# Side-chain substitutions in an antibody Fv against a Bacteroides DUF4248 protein

## Target and site

The target was a DUF4248 domain-containing protein from Bacteroides heparinolyticus, possibly a single domain of the full protein. The site lay mainly on helices and extended into adjoining loops and the C-terminal tail.

Target sequence: MKSMKNFAEPDEVESWPVRPYSKSVLACAYAPEIGERSALNRLSRWLRQNTLLYQRLLQASYRPTQQIFTSKQVELIFEYLGRP

Starting Fv: VH: DVQLQESGPSLVKPSQTLSLTCSVTGDSIKSEYWSWIRKFPGNRLEYMGYVLDDGLIGYNPSLKSRISITRDTSKNQYYLDLNSVTTEDTATYYCANSKGTYWGQGTLVTVSA VL: DIVLTQSPATLSVTPGNSVSLSCRASQSIVRNSHWYQQKSHESPRLLIKYASQNVSGIPSRFRGRGRGTRFRLSINSVETEDFGMYFCQQSIRDPLTFGGGTKLEIK

This is the structural model for those sequences.
């Protein structure tokens, strides 16, 4: 569900606290201009093609088949990819 | 107070191996990801590769067949070996942490007959 | 590879004036654009991370913005110490790449 932004909000005020998120929620947040399947595929490619991040994720028990990122995994994703 | 310093020869002949050392003081290299970057004449920067805390290594694909990055945690040093160099490898070589917050001073390596 | 294209190649400015430098990515890197300054005979210095995040010790006159494929570095009231090279860099996927740089020089 998308809602219209408030007139007074700047584009980069969006806060993404470190906590668990579904993979689809984050994927769509990173790529709001494309469909969910494509967004998930893009995020999966980014994770695997960023060796610094991917190794840290594996050390934090990441599995490619996961549906939900843990708080630690989200912290790492935001550290290496930036917040959406 | 973290400091990085590159050391090694400033002149290397074509077809030889360029070998550099980065010495890190003020923190341990065990928990960071450490990188080599080079700057060519003409101000082009190239990210060469890095070594991870568990020994896993990532290389720029353009260098994959020629590059090796290793570390020695007891000496708090990491290393670059670049094989089969040509004059196109003449550059200033930097060591840095992968986040880019600490850099060495850089060392110019000239590849010349 | 993700190509970062910086423009202009050279930017001449009188100290006290403000400037804006551009970086365009060949594909979306979301906010994963970082900016470095390199003065003559010095190492690169990180100025801005993740498009707009401040870096400790960097003057507040340096500000970044952007998302997707278009990024800018602004320098308000350029000081003489600011002249040198500026590079954008992405770290969203391997290989990590730098832009070709913008030279900031005195007008």
């Amino acid at each position: 569900m998308k809602s219209m932004k408030n007139f007074a909000e700047p584009d980069e005020v969006e806060s993404w606290p470190v906590r668990p998120y579904s993979k689809s929620v984050l994927a769509c947040a990173y790529a709001p201009e494309i469909g969910e399947r494509s967004a998930l595929n893009r995020l999966s490619r980014w994770l695997r093609q960023n060796t610094l991040l991917y190794q840290r994720l594996l050390q934090a028990s990441y599995r490619p088949t996961q549906q939900i990122f843990t708080s630690k995994q989200v912290e790492l994703i935001f550290e290496y990819l930036g917040r959406p | 107070d973290v400091q990085l310093q590159e050391s090694g020869p400033s002149l290397v002949k074509p077809s030889q191996t360029l070998s550099l050392t980065c010495s890190v003081t003020g923190d341990s290299i065990k928990s960071e990801y450490w990188s080599w970057i080079r700057k060519f004449p003409g101000n082009r920067l190239e990210y060469m590769g890095y070594v991870l805390d568990d020994g896993l290594i990532g290389y720029n694909p353009s260098l994959k067949s020629r590059i090796s990055i290793t570390r020695d945690t007891s000496k708090n040093q990491y290393y670059l070996d670049l094989n089969s160099v040509t004059t196109e490898d003449t550059a200033t070589y930097y060591c840095a942490n992968s986040k880019g917050t600490y850099w060495g001073q850089g060392t110019l390596v000239t590849v010349s007959a | 590879d993700i190509v970062l294209t910086q423009s202009p190649a050279t930017l001449s400015v009188t100290p006290g004036n403000s400037v804006s430098l551009s970086c365009r990515a060949s594909q979306s890197i979301v906010r994963n654009s970082h900016w470095y300054q390199q003065k003559s005979h010095e190492s690169p210095r990180l100025l801005i991370k993740y498009a707009s995040q401040n870096v400790s010790g960097i003057p507040s006159r340096f500000r970044g913005r952007g998302r997707g494929t278009r990024f800018r570095l602004s320098i308000n009231s350029v000081e003489t110490e600011d002249f040198g090279m500026y590079f954008c860099q992405q770290s969203i996927r391997d290989p990590l790449t730098f832009g070709g740089g913008t030279k900031l020089e005195i007008k």

All structures were computed, and each outcome came from comparing predicted interfaces rather than from measurement. Each design carried one substitution and was compared with its parent, the best design up to that point. Numbering is sequential along each chain and follows no antibody scheme. Binder residues are labelled VH or VL, and unlabelled residues belong to the target.

## CDR-L1 and the heavy-chain loops

Relative to the starting design, VL R31W weakened the predicted association with the target. VL Arg31, in CDR-L1, had donated a hydrogen bond to the backbone of the terminal Pro84. The variant could not be placed reliably on the target, so the cause remained uncertain, although a rigid indole may fit less easily there than a flexible arginine. The substitution was discarded.

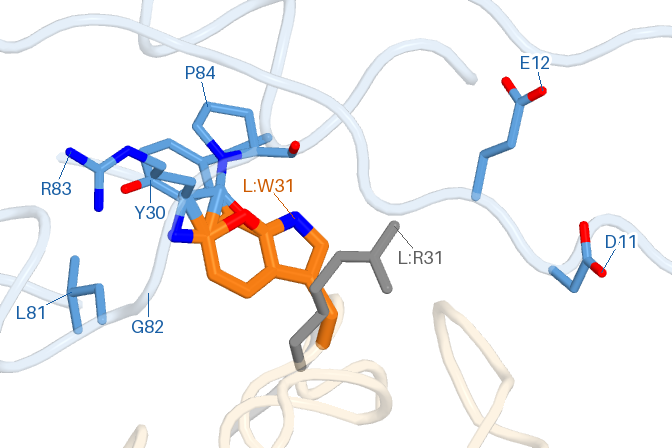
VL R31W near Tyr30, Arg83 and Pro84, with the old side chain in gray, the new one in orange and target residues in blue. Each close-up shows one of several predicted models, with close polar atoms joined by dashes; the description keeps to bonds found in a majority of the models.

The VH Y50Q variant was predicted to bind about as well as the parent. In CDR-H2, the tyrosine had hydrogen-bonded to Thr51 and lain against Thr51 and Leu52. Glutamine kept only the Leu52 contact, and VH Leu52 lost touch with Gln55. The aromatic ring thus appeared dispensable, but its removal offered no gain and the parent was retained.

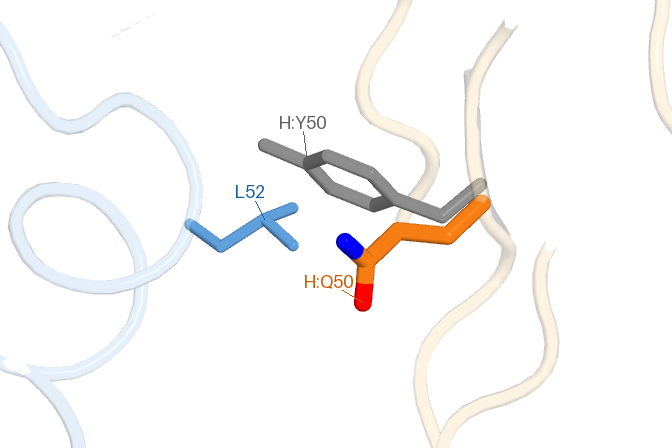
VH Y50Q beside target Leu52, with the old binder superimposed on the new pose.

VH K99M, in CDR-H3, matched the parent in predicted binding. Uncharged methionine gave up the lysine's salt bridge to Glu79 and found no lasting partner. The contact of VH Tyr33 with Arg56 and the hydrogen bond from VH Tyr50 to Thr51 also disappeared. The salt bridge may have contributed little overall, as is common when pairing charges costs them their hydration. Lysine was kept.

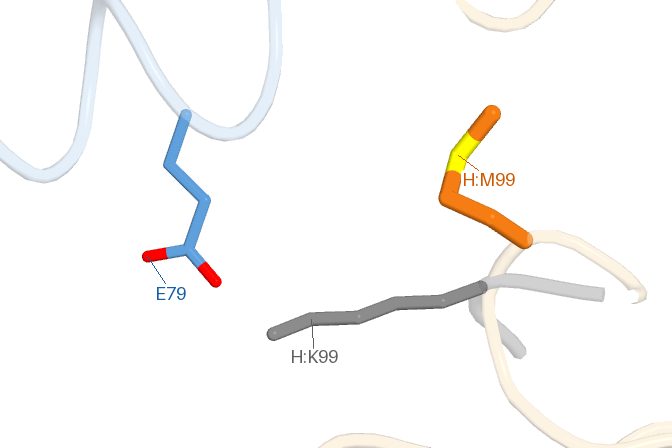
VH K99M and target Glu79.

## CDR-L3, CDR-H2 and CDR-L2

VL R93I greatly improved predicted binding. In CDR-L3, the arginine had rested against Gln49 and hydrogen-bonded to it. Isoleucine gave up that bond but packed against both Gln49 and Trp46. Covering the indole with a nonpolar side chain probably accounted for the gain, which came despite lost packing between VL Asn32 and Leu81 and between VL Asp94 and Asn50. This design became the parent.

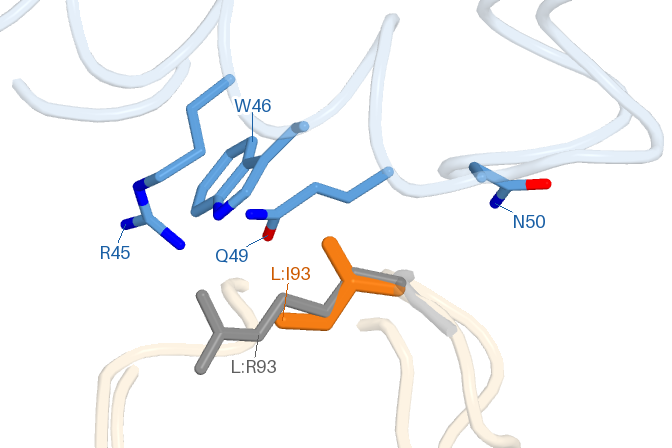
VL R93I with Arg45, Trp46, Gln49 and Asn50.

For VH G58S, the predicted engagement of the target was essentially unchanged. The CDR-H2 glycine had made no persistent contact, whereas serine reached Thr51. This small addition was apparently too minor to matter, and it was not carried forward.

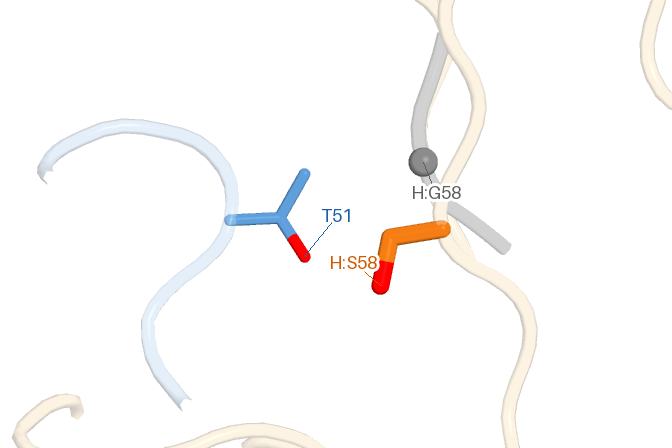
VH G58S beside Thr51.

With VH L52I, the modelled interaction with the target strengthened. The CDR-H2 leucine had lain against target Leu52 and Gln55, while isoleucine contacted only Leu52 in this model. The contacts did not explain the gain, though branching closer to the backbone may have suited the local shape. The design became the new parent.

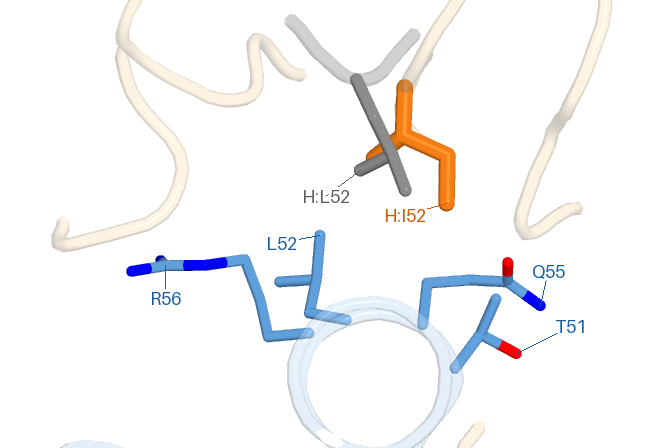
VH L52I with target Thr51, Leu52, Gln55 and Arg56.

Compared with that parent, VL N54Y did not appreciably alter the predicted association. The CDR-L2 asparagine had had no regular partner, and tyrosine reached Phe7 and Ala8 near the target's N-terminus. That segment lay outside the main site and may have been too mobile to reward added packing. Asparagine was retained.

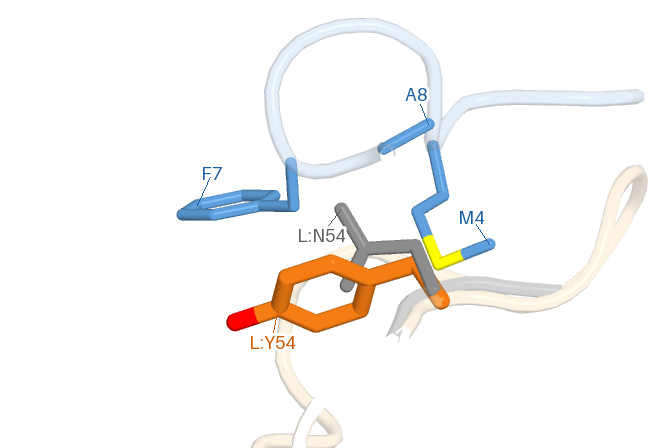
VL N54Y near Met4, Phe7 and Ala8, with the old binder superimposed on the new pose.

The VL L96F variant was predicted to bind better than its parent. The CDR-L3 leucine had made no sustained contact, but the larger phenylalanine reached target Leu52. In addition, VH Tyr50 gained a hydrogen bond to the Thr51 backbone, VH Ile52 packed against Thr51, and VL Asp94 against Gln49. The ring probably filled space beside a nonpolar target residue and helped seat the surrounding loops. The substitution was carried forward.

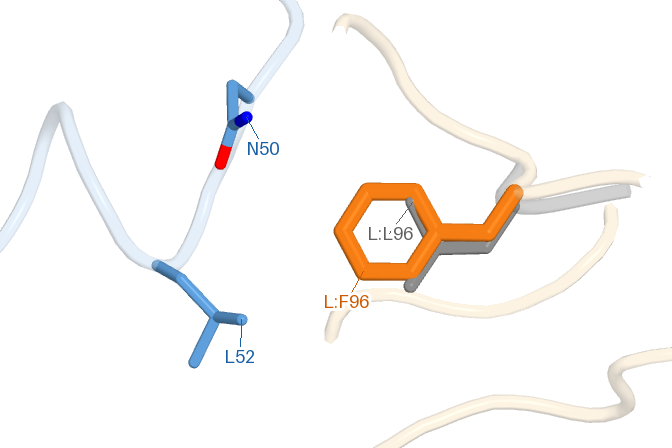
VL L96F with target Asn50 and Leu52.

## CDR-L1 and CDR-L3

VL N32Y fell far below the parent in predicted binding. The CDR-L1 asparagine had hydrogen-bonded to the backbone of Tyr80 and Leu81, at the end of a helix. Modelling gave no dependable pose for the variant, so its contacts were unknown. A tyrosine ring was plausibly too large for a position so close to the target's main chain. It was rejected.

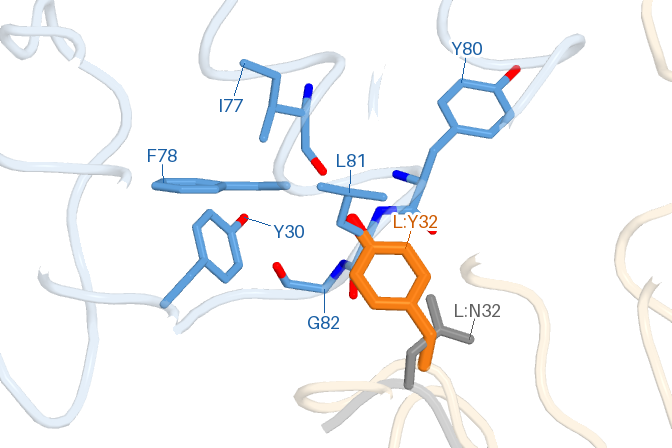
VL N32Y near Tyr30, Tyr80, Leu81 and Gly82, with the variant superimposed on the earlier design's pose.

VL I93S weakened predicted binding. Serine formed a hydrogen bond to Gln49, as the original arginine had, but lost the isoleucine's packing against Trp46 and Gln49. Both polar residues therefore fared worse than isoleucine, which suggested that nonpolar contact with Trp46 was worth more here than a bond to Gln49. Isoleucine stayed.

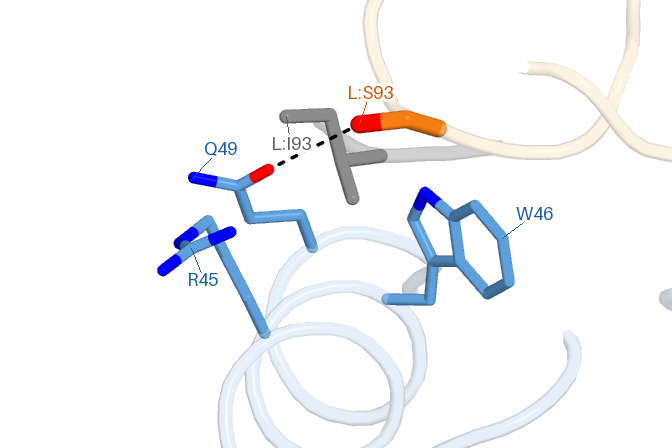
VL I93S with Arg45, Trp46 and Gln49.

The computed outcome of VL V30A was an improvement. In CDR-L1, valine had touched Tyr30, Trp46 and Pro84, whereas alanine touched only Trp46. Hydrogen bonds from VH Asp53 to Gln59 and from VL Arg31 to the Pro84 backbone were also lost. These losses did not explain the gain, but the smaller side chain may have relieved crowding. This design became the parent.

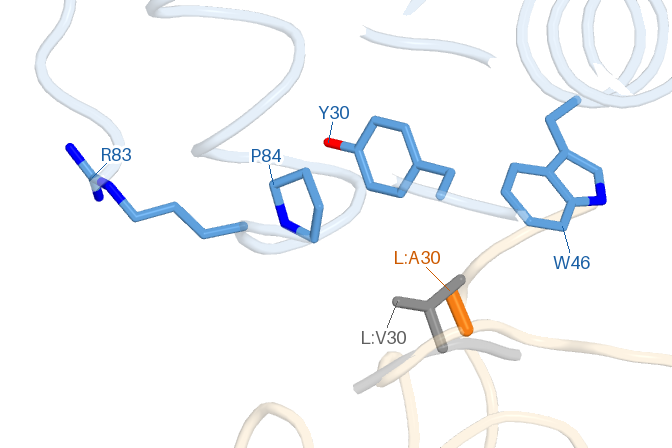
VL V30A with target Tyr30, Trp46, Arg83 and Pro84.

With VL S91R, the predicted interaction persisted at about the same strength. This CDR-L3 position hydrogen-bonded to Asn50 through its backbone both before and after the substitution. A main-chain bond can survive a change of side chain, and arginine added no new contact. Serine was kept.

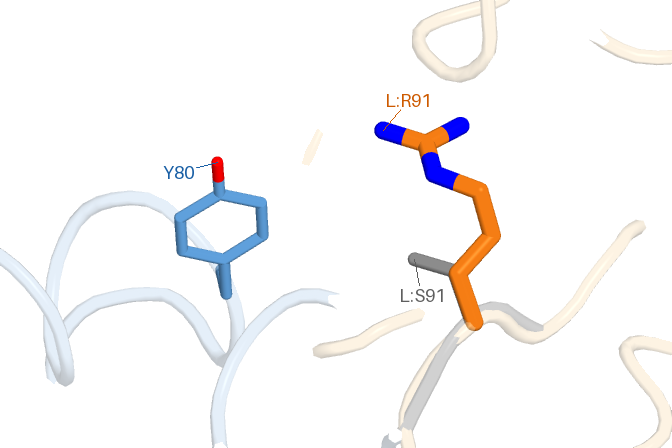
VL S91R near Tyr80.

## CDR-H2 and CDR-L1

Relative to the parent, VH D54F left the predicted association much as it was. The CDR-H2 aspartate had hydrogen-bonded to Gln55, while phenylalanine made no consistent contact. The bond appeared to contribute little, and the ring found no surface to cover. The substitution was not adopted.

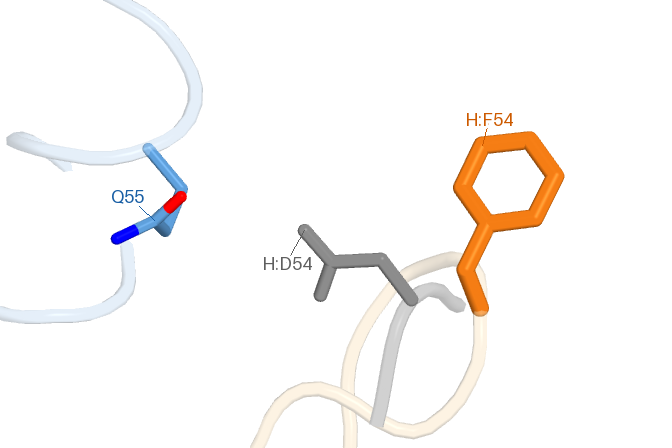
VH D54F and Gln55.

The VL N32A variant was predicted to bind about as well as the parent. Alanine lost the hydrogen bonds to the Tyr80 and Leu81 backbone and only grazed Leu81, while VL Ile92 gained packing against Leu81, perhaps in compensation. This tolerance suggested that tyrosine had fared badly here through its bulk rather than through lost hydrogen bonds. Asparagine was retained.

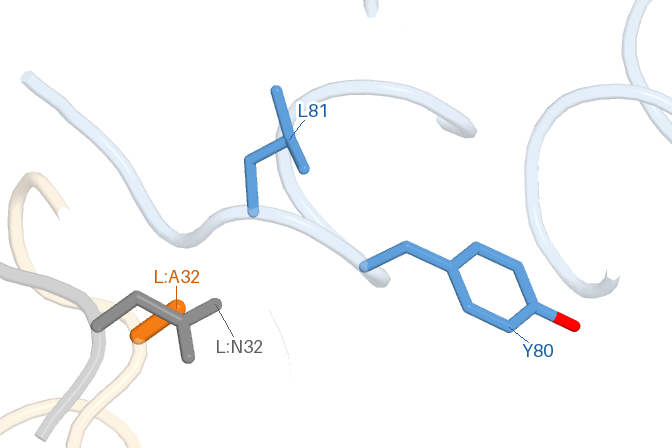
VL N32A with Tyr80 and Leu81.

VH D54N was on a par with the parent in predicted binding. The neutral amide did not keep the hydrogen bond to Gln55 and only brushed Arg56 and Gln59. Elsewhere, VL Gln27 lost its hydrogen bond to Arg45. As with phenylalanine, neither the aspartate's charge nor its bond seemed necessary, and the parent was unchanged.

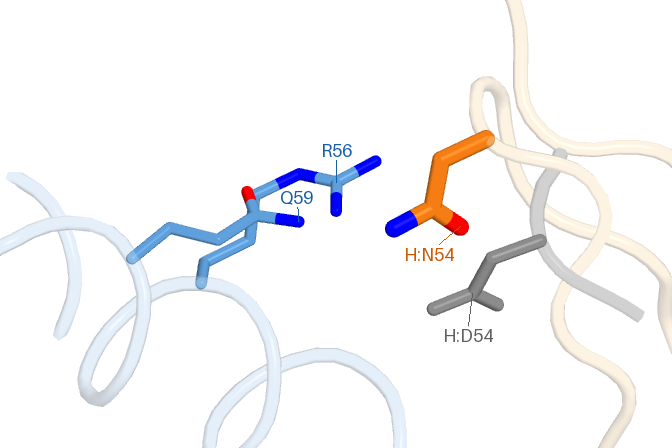
VH D54N near Arg56 and Gln59, with the old binder superimposed on the new pose.

VH I57F had no clear effect on predicted binding. Both side chains at this CDR-H2 position made only marginal contact with Thr51, and VH Ile52 lost a contact with Gln55 that it had made in the parent. The position probably lay too far from the target to exploit a larger ring. Isoleucine was kept.

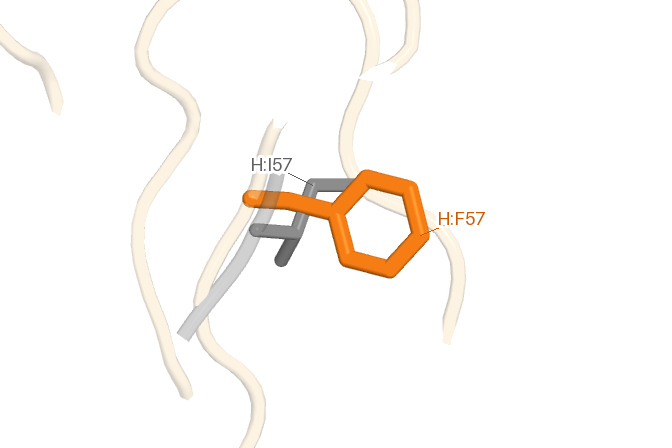
Close-up of VH I57F, with no target residue near enough to be drawn.

## Final design

The best design combined VH L52I with VL V30A, R93I and L96F. Its interface was modelled with confidence, and it was predicted to bind far better than the starting Fv.

Final sequence: VH: DVQLQESGPSLVKPSQTLSLTCSVTGDSIKSEYWSWIRKFPGNRLEYMGYVIDDGLIGYNPSLKSRISITRDTSKNQYYLDLNSVTTEDTATYYCANSKGTYWGQGTLVTVSA VL: DIVLTQSPATLSVTPGNSVSLSCRASQSIARNSHWYQQKSHESPRLLIKYASQNVSGIPSRFRGRGRGTRFRLSINSVETEDFGMYFCQQSIIDPFTFGGGTKLEIK

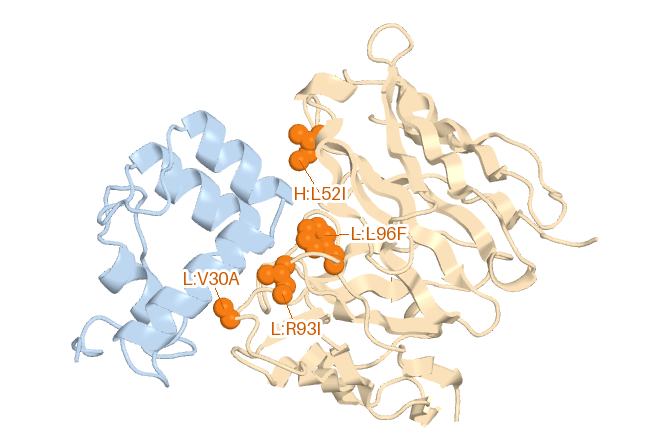
The final complex, with the target in pale blue, the binder in pale orange and the side chains that differ from the start as orange spheres.

## What the target favors

The predictions favored well-fitted nonpolar side chains around Trp46 and Leu52 of the target. Trp46 was contacted by VL Ala30, Ile92 and Ile93, with isoleucine preferred over arginine or serine at VL 93 and alanine over valine at VL 30. At Leu52, phenylalanine at VL 96 and isoleucine at VH 52 were each preferred over leucine, alongside VH Tyr33 and Tyr50.

Between these patches, the backbone of VL Ser91, Ile92 and Asp94 hydrogen-bonded to Gln49 and Asn50, and VL Asp94 also bonded to Thr51. VL Asn32 and Tyr50 engaged the main chain from Glu79 to Leu81. Of these positions, only VL 91 and VL 32 were varied, and they tolerated arginine and alanine, respectively.

The models argued against a large aromatic residue at VL 31 and especially at VL 32, where a small side chain was favored, and against polar residues at VL 93. The salt bridge of VH Lys99 and the hydrogen bond of VH Asp54 could each be removed without clear predicted cost, and larger side chains at VH 57, VH 58 and VL 54 brought no benefit. Overall, the predictions favored covering Trp46 and Leu52 without crowding CDR-L1 against the target's C-terminal end.